User: The target is PTS lactose/cellobiose transporter subunit IIA, from Coriobacteriales.

Target sequence: MDEDEISAVAMKVILNAGDARNCLDEATAKLEAFDFDGVEKALEEADQKILLAHNAQTGMIQRQAAGEKFEYSLLLVHAQDTLMTIDAELHLFKRLVPVFKALKAQN

Starting minibinder: GKSLLELADELIEARRKRAEVDPESADQLEDAQFARAVLERHPNSPKVREAVAELLESMLRTSRRKLARNPNDEYAREDIRNLEELLRAIRQ

Backbone model:
Amino acid sequence: MDEDEISAVAMKVILNAGDARNCLDEATAKLEAFDFDGVEKALEEADQKILLAHNAQTGMIQRQAAGEKFEYSLLLVHAQDTLMTIDAELHLFKRLVPVFKALKAQN
Amino acid sequence: GKSLLELADELIEARRKRAEVDPESADQLEDAQFARAVLERHPNSPKVREAVAELLESMLRTSRRKLARNPNDEYAREDIRNLEELLRAIRQ
């Protein structure tokens, strides 16, 4: 895989991770208004962006596994770290939603 | 006019000033620095230019959301101006 192709993949991963972060910001705003349907929709959109980010690098991973040689890229490592951080935030947010629903139901 | 790299440097400088007062924005500075580095290394690659343009559009959506939530966010307003100018240049 050419270096410019690897860099373009890294940029697409960063792009989709950033879009997922925007979806999480939207989910936060919906939660502040106790709009739990809006929270679920925003979290679903975040899931879709995370999937797009993973898909952007899947073809590259498959080519490497098939034996194609790739140059090491710190940019790609950064992109993957960013994606995993956002993915972890999404999973935590999903686990907290039922807690906020229960708290709201008490008040 | 200004070159792609000069426009990218203006975006980076504005984001650097934001990161000095808001450390949580440091990842947004890093994304701009990587976009600039990739453009410098592959200035004529259609793949790179397209991927960077798409990233800049995502950054623009982020900054527009920030400005909508706080109309007095001068950093977001400057960021939008820089992003629009860079996007215009990269798409010529």

Model: Every structure and binding outcome here comes from computation rather than experiment.

User: The first step puts isoleucine in place of the binder's Leu55, which rests against target Ile14 and Leu15, and threonine in place of Ser58, which hydrogen-bonds to target Asp19. Does this weaken or strengthen the association?

Model: It is predicted to weaken it greatly, so the starting design remains the baseline. The variant has no reliable placement on the target. Both new side chains branch near the backbone, which may suit the binder's third helix poorly.

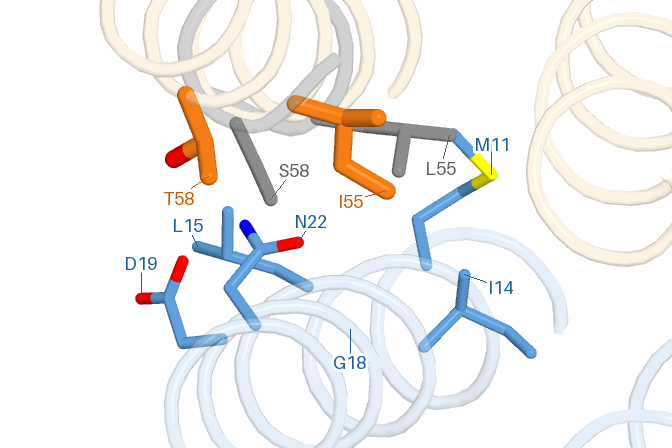
Isoleucine in place of Leu55 and threonine in place of Ser58, with old side chains gray, new ones orange and target residues, including Ile14, Leu15 and Asp19, blue. Each close-up shows one of several predicted models, with close polar atoms joined by dashes; a bond that most other predictions lack is treated as absent in the text.

User: I'm worried that leucine in place of Ala51, which touches target Ala8 and Lys12, might wreck binding. Should I be?

Model: Yes, binding is predicted to worsen sharply, and no convincing complex emerges. Leucine probably needs more room than this spot against the target helix offers.

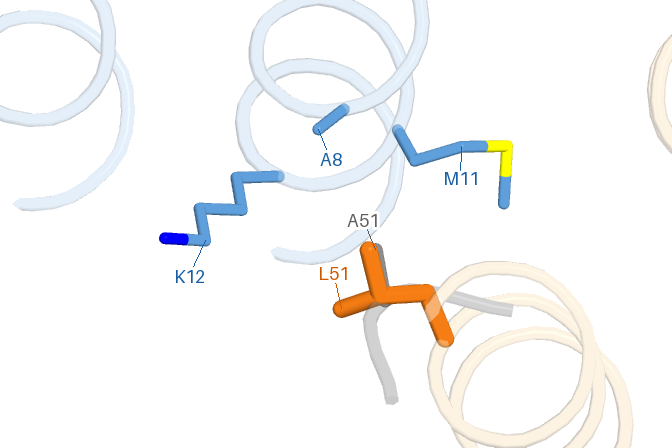
Leucine in place of Ala51, near target Ala8, Met11 and Lys12.

User: Would alanine in place of Glu30, with glutamate in place of Arg65, be preferred over the baseline? The originals only graze target His78 and Asn22, respectively.

Model: No, the baseline is predicted to bind better. Ala30 has no lasting contact, and Glu65 still grazes target Asn22. Nearby target Asp25 and Glu26 may disfavor the new negative charge, though either mutation could be responsible.

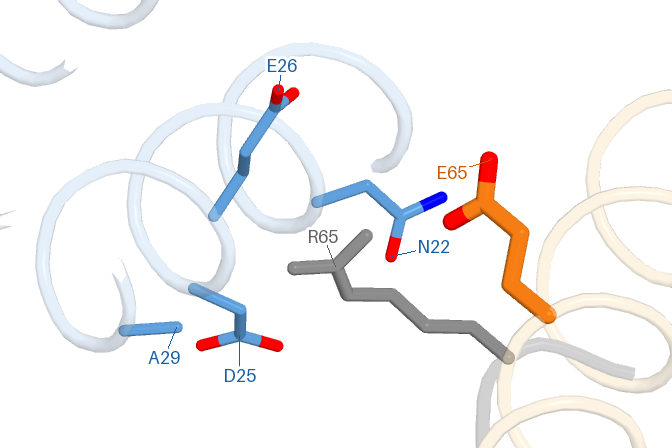
Glutamate in place of Arg65, near target Asn22, Asp25 and Glu26.

User: Take tyrosine in place of Glu30, beside target His78, and aspartate in place of Glu54, which forms a salt bridge with target Lys12. Is the association weaker or stronger?

Model: Weaker, by prediction. Tyr30 finds no steady partner, while Asp54 loses the bridge and only brushes target Leu15. Aspartate may be too short to reach the lysine.

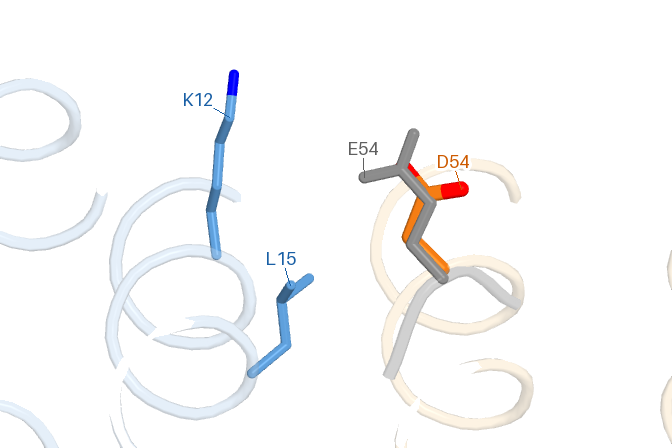
Aspartate in place of Glu54, near target Lys12 and Leu15.

User: Should I worry about tyrosine in place of Lys47 and alanine in place of Arg61? The originals form salt bridges with target Glu5 and Asp19, respectively.

Model: Yes, predicted binding is far worse, with no dependable bound arrangement. Removing positive charges that face an acidic surface is a plausible cause.

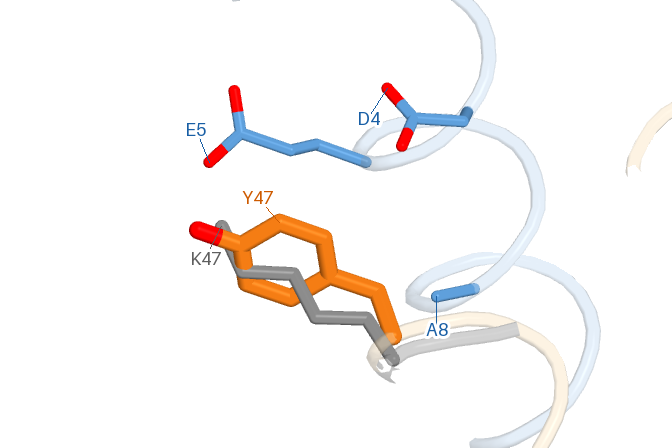
Tyrosine in place of Lys47, near target Asp4, Glu5 and Ala8.

User: Would aspartate in place of Ala51, plus glutamate in place of Thr62, beat the baseline? Ala51 sits against target Ala8 and Lys12, and Thr62 hydrogen-bonds to target Asn22.

Model: No, the baseline is expected to bind far better. The variant's placement is uncertain. Burying a charge at 51 could be costly, as could disturbing the hydrogen bond at 62.

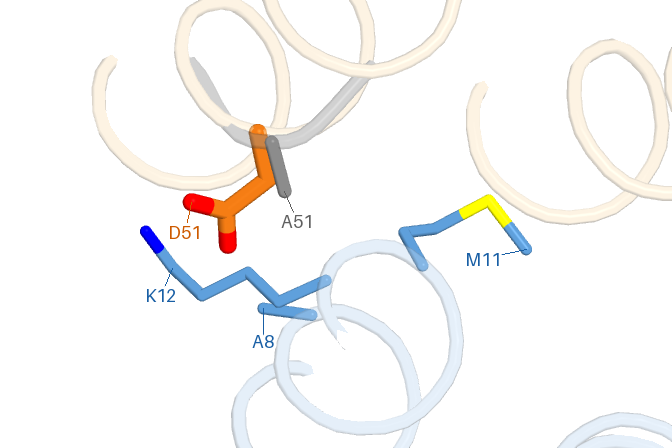
Aspartate in place of Ala51, overlaid on the earlier design's pose, near target Ala8, Met11 and Lys12.

User: Binder His42 touches target Glu3 and Asp4, and binder Val48 also meets that aspartate. Does tyrosine in place of His42, with alanine in place of Val48, weaken or strengthen binding?

Model: It weakens predicted binding severely, leaving no trustworthy pose. A larger ring in the loop and a smaller side chain just beyond it may spoil the fit around the start of the target helix.

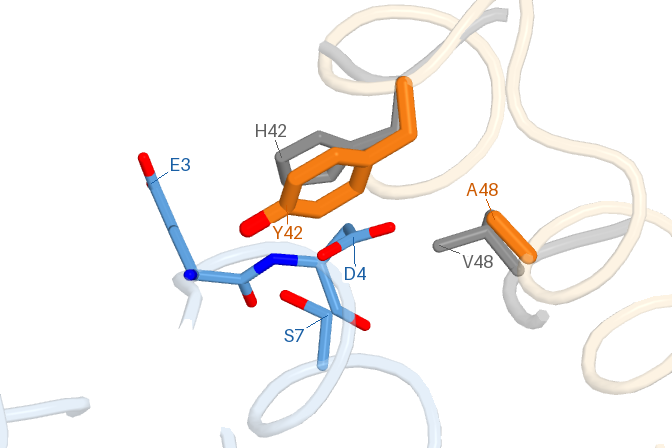
Tyrosine in place of His42 and alanine in place of Val48, overlaid on the earlier design's pose, near target Glu3, Asp4 and Ser7.

User: Might glycine in place of Ser45 and arginine in place of Lys47 harm binding? Ser45 hydrogen-bonds to target Asp4, and Lys47 pairs with target Glu5.

Model: Yes, binding is predicted to worsen. Gly45 scarcely reaches target Asp4, although Arg47 bridges to target Asp2 and Asp4, and binder Asp31 and Phe34 gain contacts. Losing serine's hydrogen bond or loosening the loop may outweigh those gains.

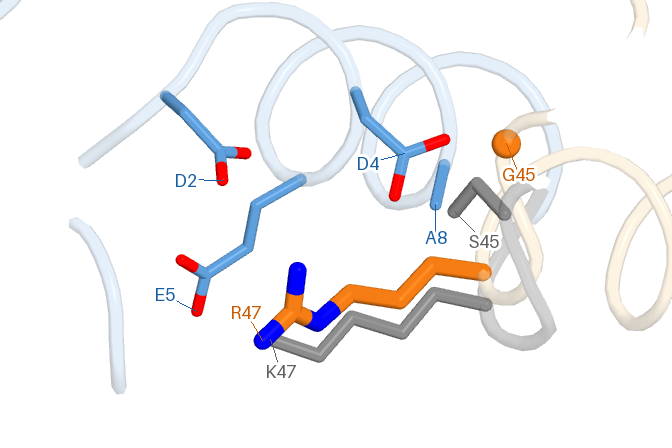
Glycine in place of Ser45 and arginine in place of Lys47, near target Asp2, Asp4 and Glu5.

User: Would phenylalanine in place of Leu55, which lies against target Ile14 and Leu15, be preferred over the baseline?

Model: Yes, it is predicted to bind better and becomes the baseline. Phe55 keeps both contacts and adds target Met11, while binder Phe34 gains target Ala10, Met11 and Ile14. The larger ring probably fills out this hydrophobic patch.

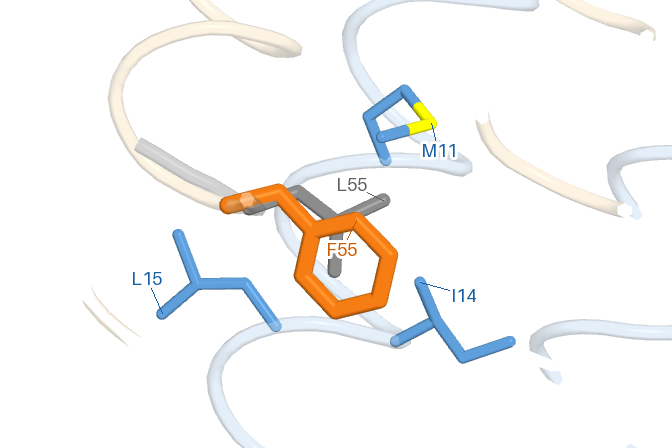
Phenylalanine in place of Leu55, near target Met11, Ile14 and Leu15.

User: On this baseline, Arg41 forms a salt bridge with target Glu3, while His42 touches target Glu3 and Asp4 and hydrogen-bonds to target Ser7. Does glutamate in place of Arg41, with isoleucine in place of His42, weaken or strengthen the association?

Model: It weakens the modelled association greatly. Glu41 sits near the like-charged target Glu3, Ile42 lacks the hydrogen bond, and binder Phe34 loses target Ala10. Repulsion and the missing bond may both contribute.

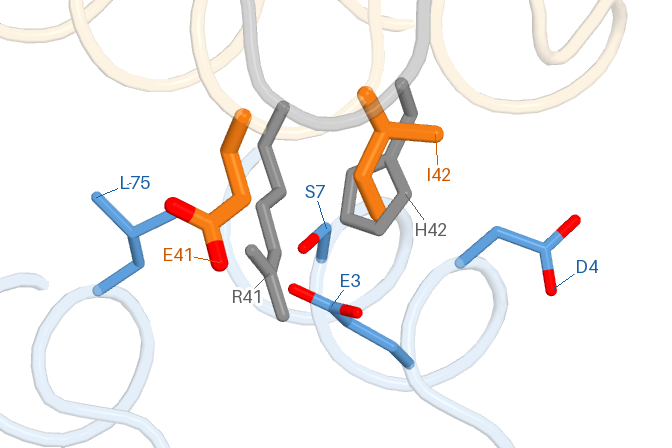
Glutamate in place of Arg41 and isoleucine in place of His42, near target Glu3, Asp4 and Ser7.

User: I'm uneasy about glutamate in place of Lys47, which leans on target Glu5. Should I be?

Model: Yes, predicted binding falls steeply. Glu47 touches target Glu5 and Ala8, but brings its negative charge close to target Asp4 and Glu5. Repulsion is the likely reason.

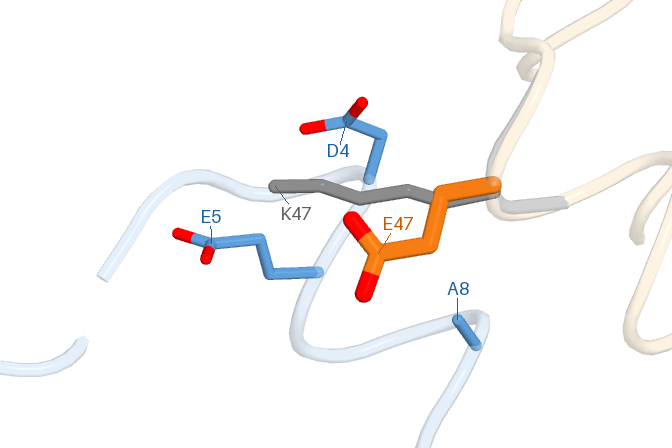
Glutamate in place of Lys47, near target Asp4, Glu5 and Ala8.

User: Would glycine in place of Asp27, with lysine in place of Arg41, engage the target better? The originals form salt bridges with target Arg21 and Glu3, respectively.

Model: Yes, predicted binding is far better, and both mutations join Phe55 in the baseline. Gly27's backbone hydrogen-bonds to target Arg21, while Lys41 only skims the target. Binder Asp31, Ala35 and Ala51 gain contacts with target Ile14, Met11 and Lys12, respectively, though binder Val38 loses target Leu75 and Phe55 loses target Ile14. The helices may settle more favorably, but the contacts don't clearly explain so large a gain, and neither mutation can be credited alone.

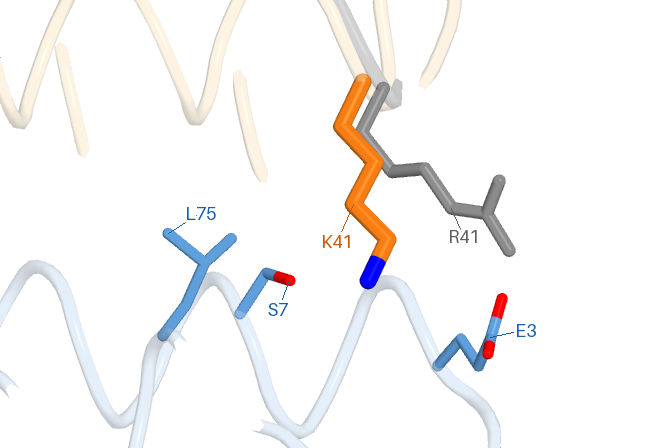
Lysine in place of Arg41, near target Glu3, Ser7 and Leu75.

User: Does histidine in place of Phe34 weaken or strengthen binding? That ring, on the binder's second helix, touches target Ala10, Met11, Ile14, Leu75 and His78.

Model: It is predicted to weaken it greatly. His34 keeps only target Leu75 and His78, and binder Asp31 and Ala35 lose their contacts too. A smaller, polar ring seems ill suited to this largely hydrophobic pocket.

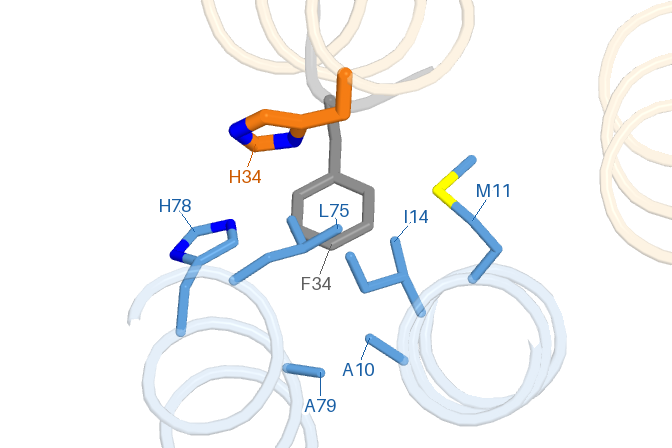
Histidine in place of Phe34, near target Met11, Ile14, Leu75 and His78.

User: Is serine in place of Thr62, the hydrogen-bond partner of target Asn22, cause for worry?

Model: No, it seems to leave predicted binding alone, and the baseline keeps threonine. Ser62 makes the same bond, suggesting the hydroxyl suffices. Binder Arg69 loses its salt bridge to target Glu26 without evident cost.

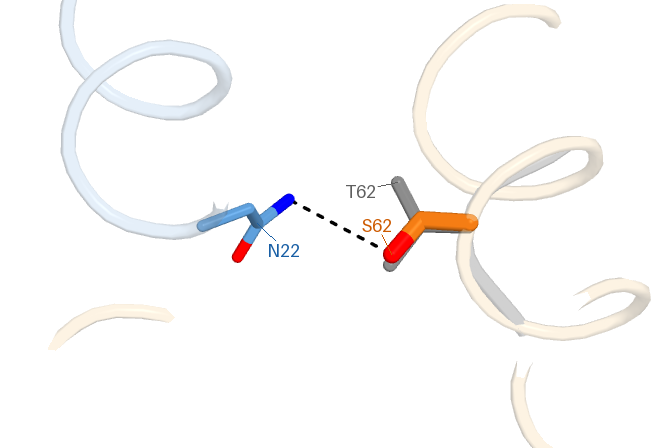
Serine in place of Thr62, near target Asn22.

User: Would histidine in place of Arg69, which pairs with target Glu26, be preferred?

Model: No, the two are predicted to bind about equally, so arginine stays. His69 makes no persistent contact, suggesting that this salt bridge contributes little.

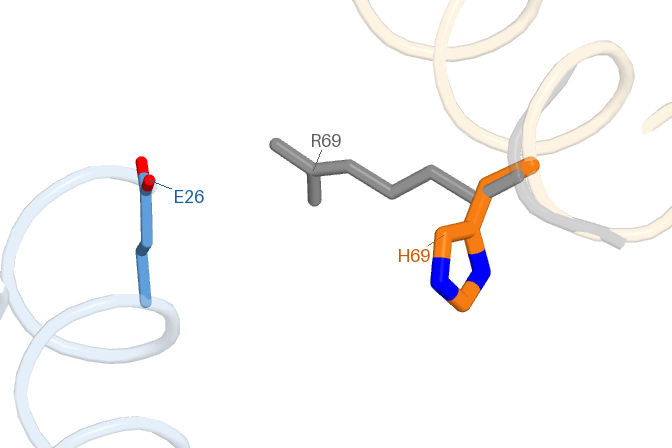
Histidine in place of Arg69, near target Glu26.

User: Does lysine in place of Ser45, which hydrogen-bonds to target Asp4, weaken or strengthen the association?

Model: It weakens the computed association sharply. Lys45 touches target Asp4 without the hydrogen bond. Binder Lys41 gains a bridge to target Glu3, but binder Asp31, Ala35 and Lys47 lose packing. A short, well-placed hydroxyl apparently serves this loop better than an opposite charge.

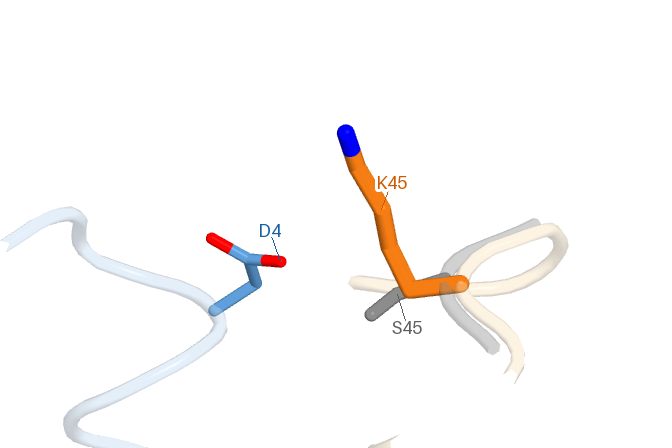
Lysine in place of Ser45, near target Asp4.

User: This step combines glutamate in place of Lys47 with threonine in place of Ser58. Lys47 bridges to target Glu5, while Ser58 touches target Leu15 and hydrogen-bonds to target Asp19. Should I worry?

Model: Yes, binding is expected to be far worse, and the binder cannot be reliably placed. Repulsion at 47 could account for that, as it seemed to earlier, so threonine's own effect remains unknown.

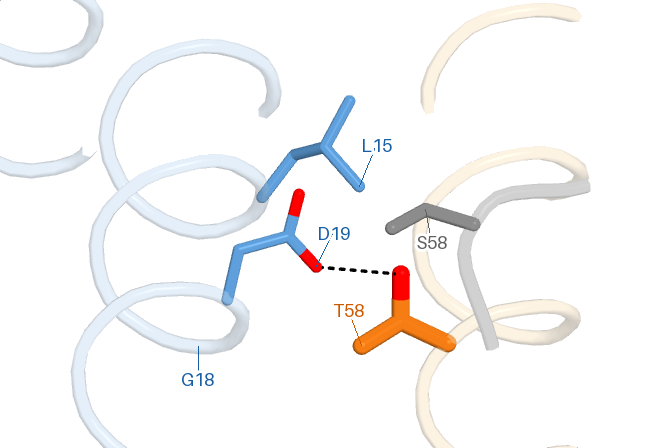
Threonine in place of Ser58, near target Leu15, Gly18 and Asp19.

User: Would valine in place of Phe34, which nestles among target Ala10, Met11, Ile14, Leu75 and His78, improve on the baseline?

Model: No, the baseline is predicted to bind far better. Val34 reaches only target Met11, and binder Asp31 and Ala35 lose their contacts. New salt bridges from binder Glu54 and Arg61 don't compensate. Valine is hydrophobic but probably too small to span the pocket.

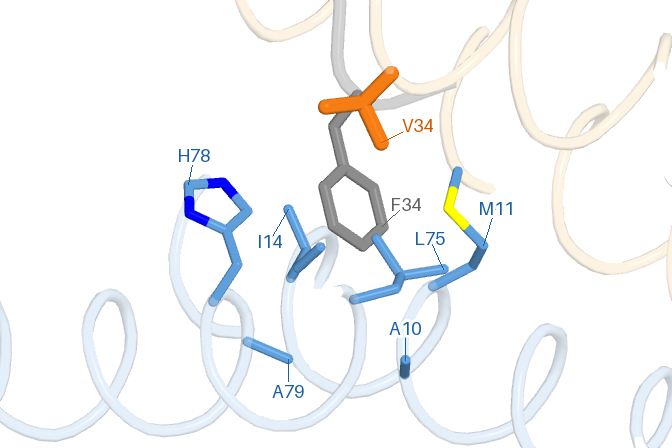
Valine in place of Phe34, near target Met11, Ile14, Leu75 and His78.

User: Does glutamine in place of Phe34, in that same pocket, weaken or strengthen binding?

Model: It weakens predicted binding greatly. Gln34 hydrogen-bonds to target His78, but the ring's packing disappears, and binder Asp31 and Ala35 again lose their contacts. A polar bond seems a poor trade for broad hydrophobic contact.

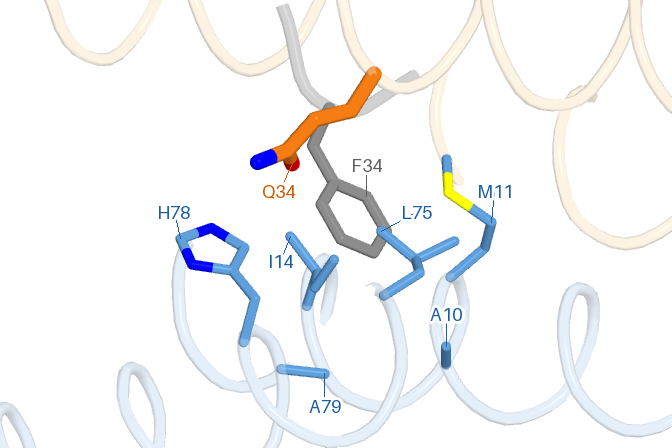
Glutamine in place of Phe34, near target Met11, Ile14, Leu75 and His78.

User: Which design is best overall?

Model: The one with glycine in place of Asp27, lysine in place of Arg41 and phenylalanine in place of Leu55. It is predicted to bind far better than the start, with a confidently modelled interface.

Its sequence: GKSLLELADELIEARRKRAEVDPESAGQLEDAQFARAVLEKHPNSPKVREAVAEFLESMLRTSRRKLARNPNDEYAREDIRNLEELLRAIRQ

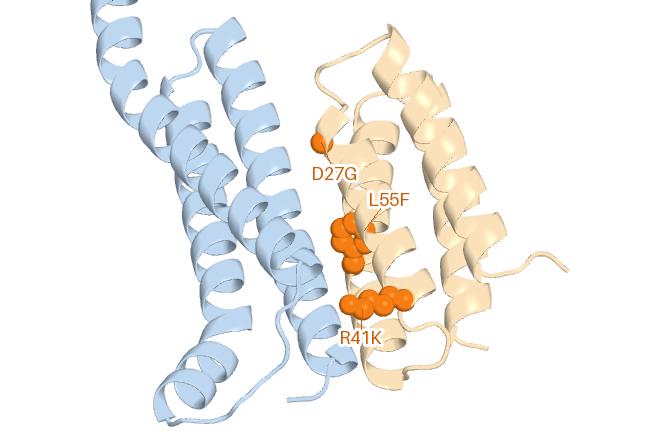
The final complex, with the target pale blue, the binder pale orange and the mutations at 27, 41 and 55 as orange spheres.

User: What does this target want from a binder?

Model: The predictions favor a hydrophobic center around target Met11. Binder Phe34 spans from there to target Leu75 and His78, and histidine, valine and glutamine all fall far short. Phenylalanine also outdoes leucine at 55, against target Met11 and Leu15. Position 51 appears to need something small, like alanine.

Around that center, they favor keeping binder Ser45 for its hydrogen bond to target Asp4, and Lys47 beside target Glu5. Binder His42, Val48 and Ser58 look worth keeping, though they change only in paired mutations. Gly27 and Lys41 are favored together. Position 62 accepts serine or threonine, and the salt bridge from 69 seems dispensable.

The predictions argue against acidic side chains facing target Glu3, Asp4 and Glu5, bulk at binder position 51, and smaller or polar residues at 34. Extra salt bridges are no guarantee of better predicted binding, especially when central packing is lost.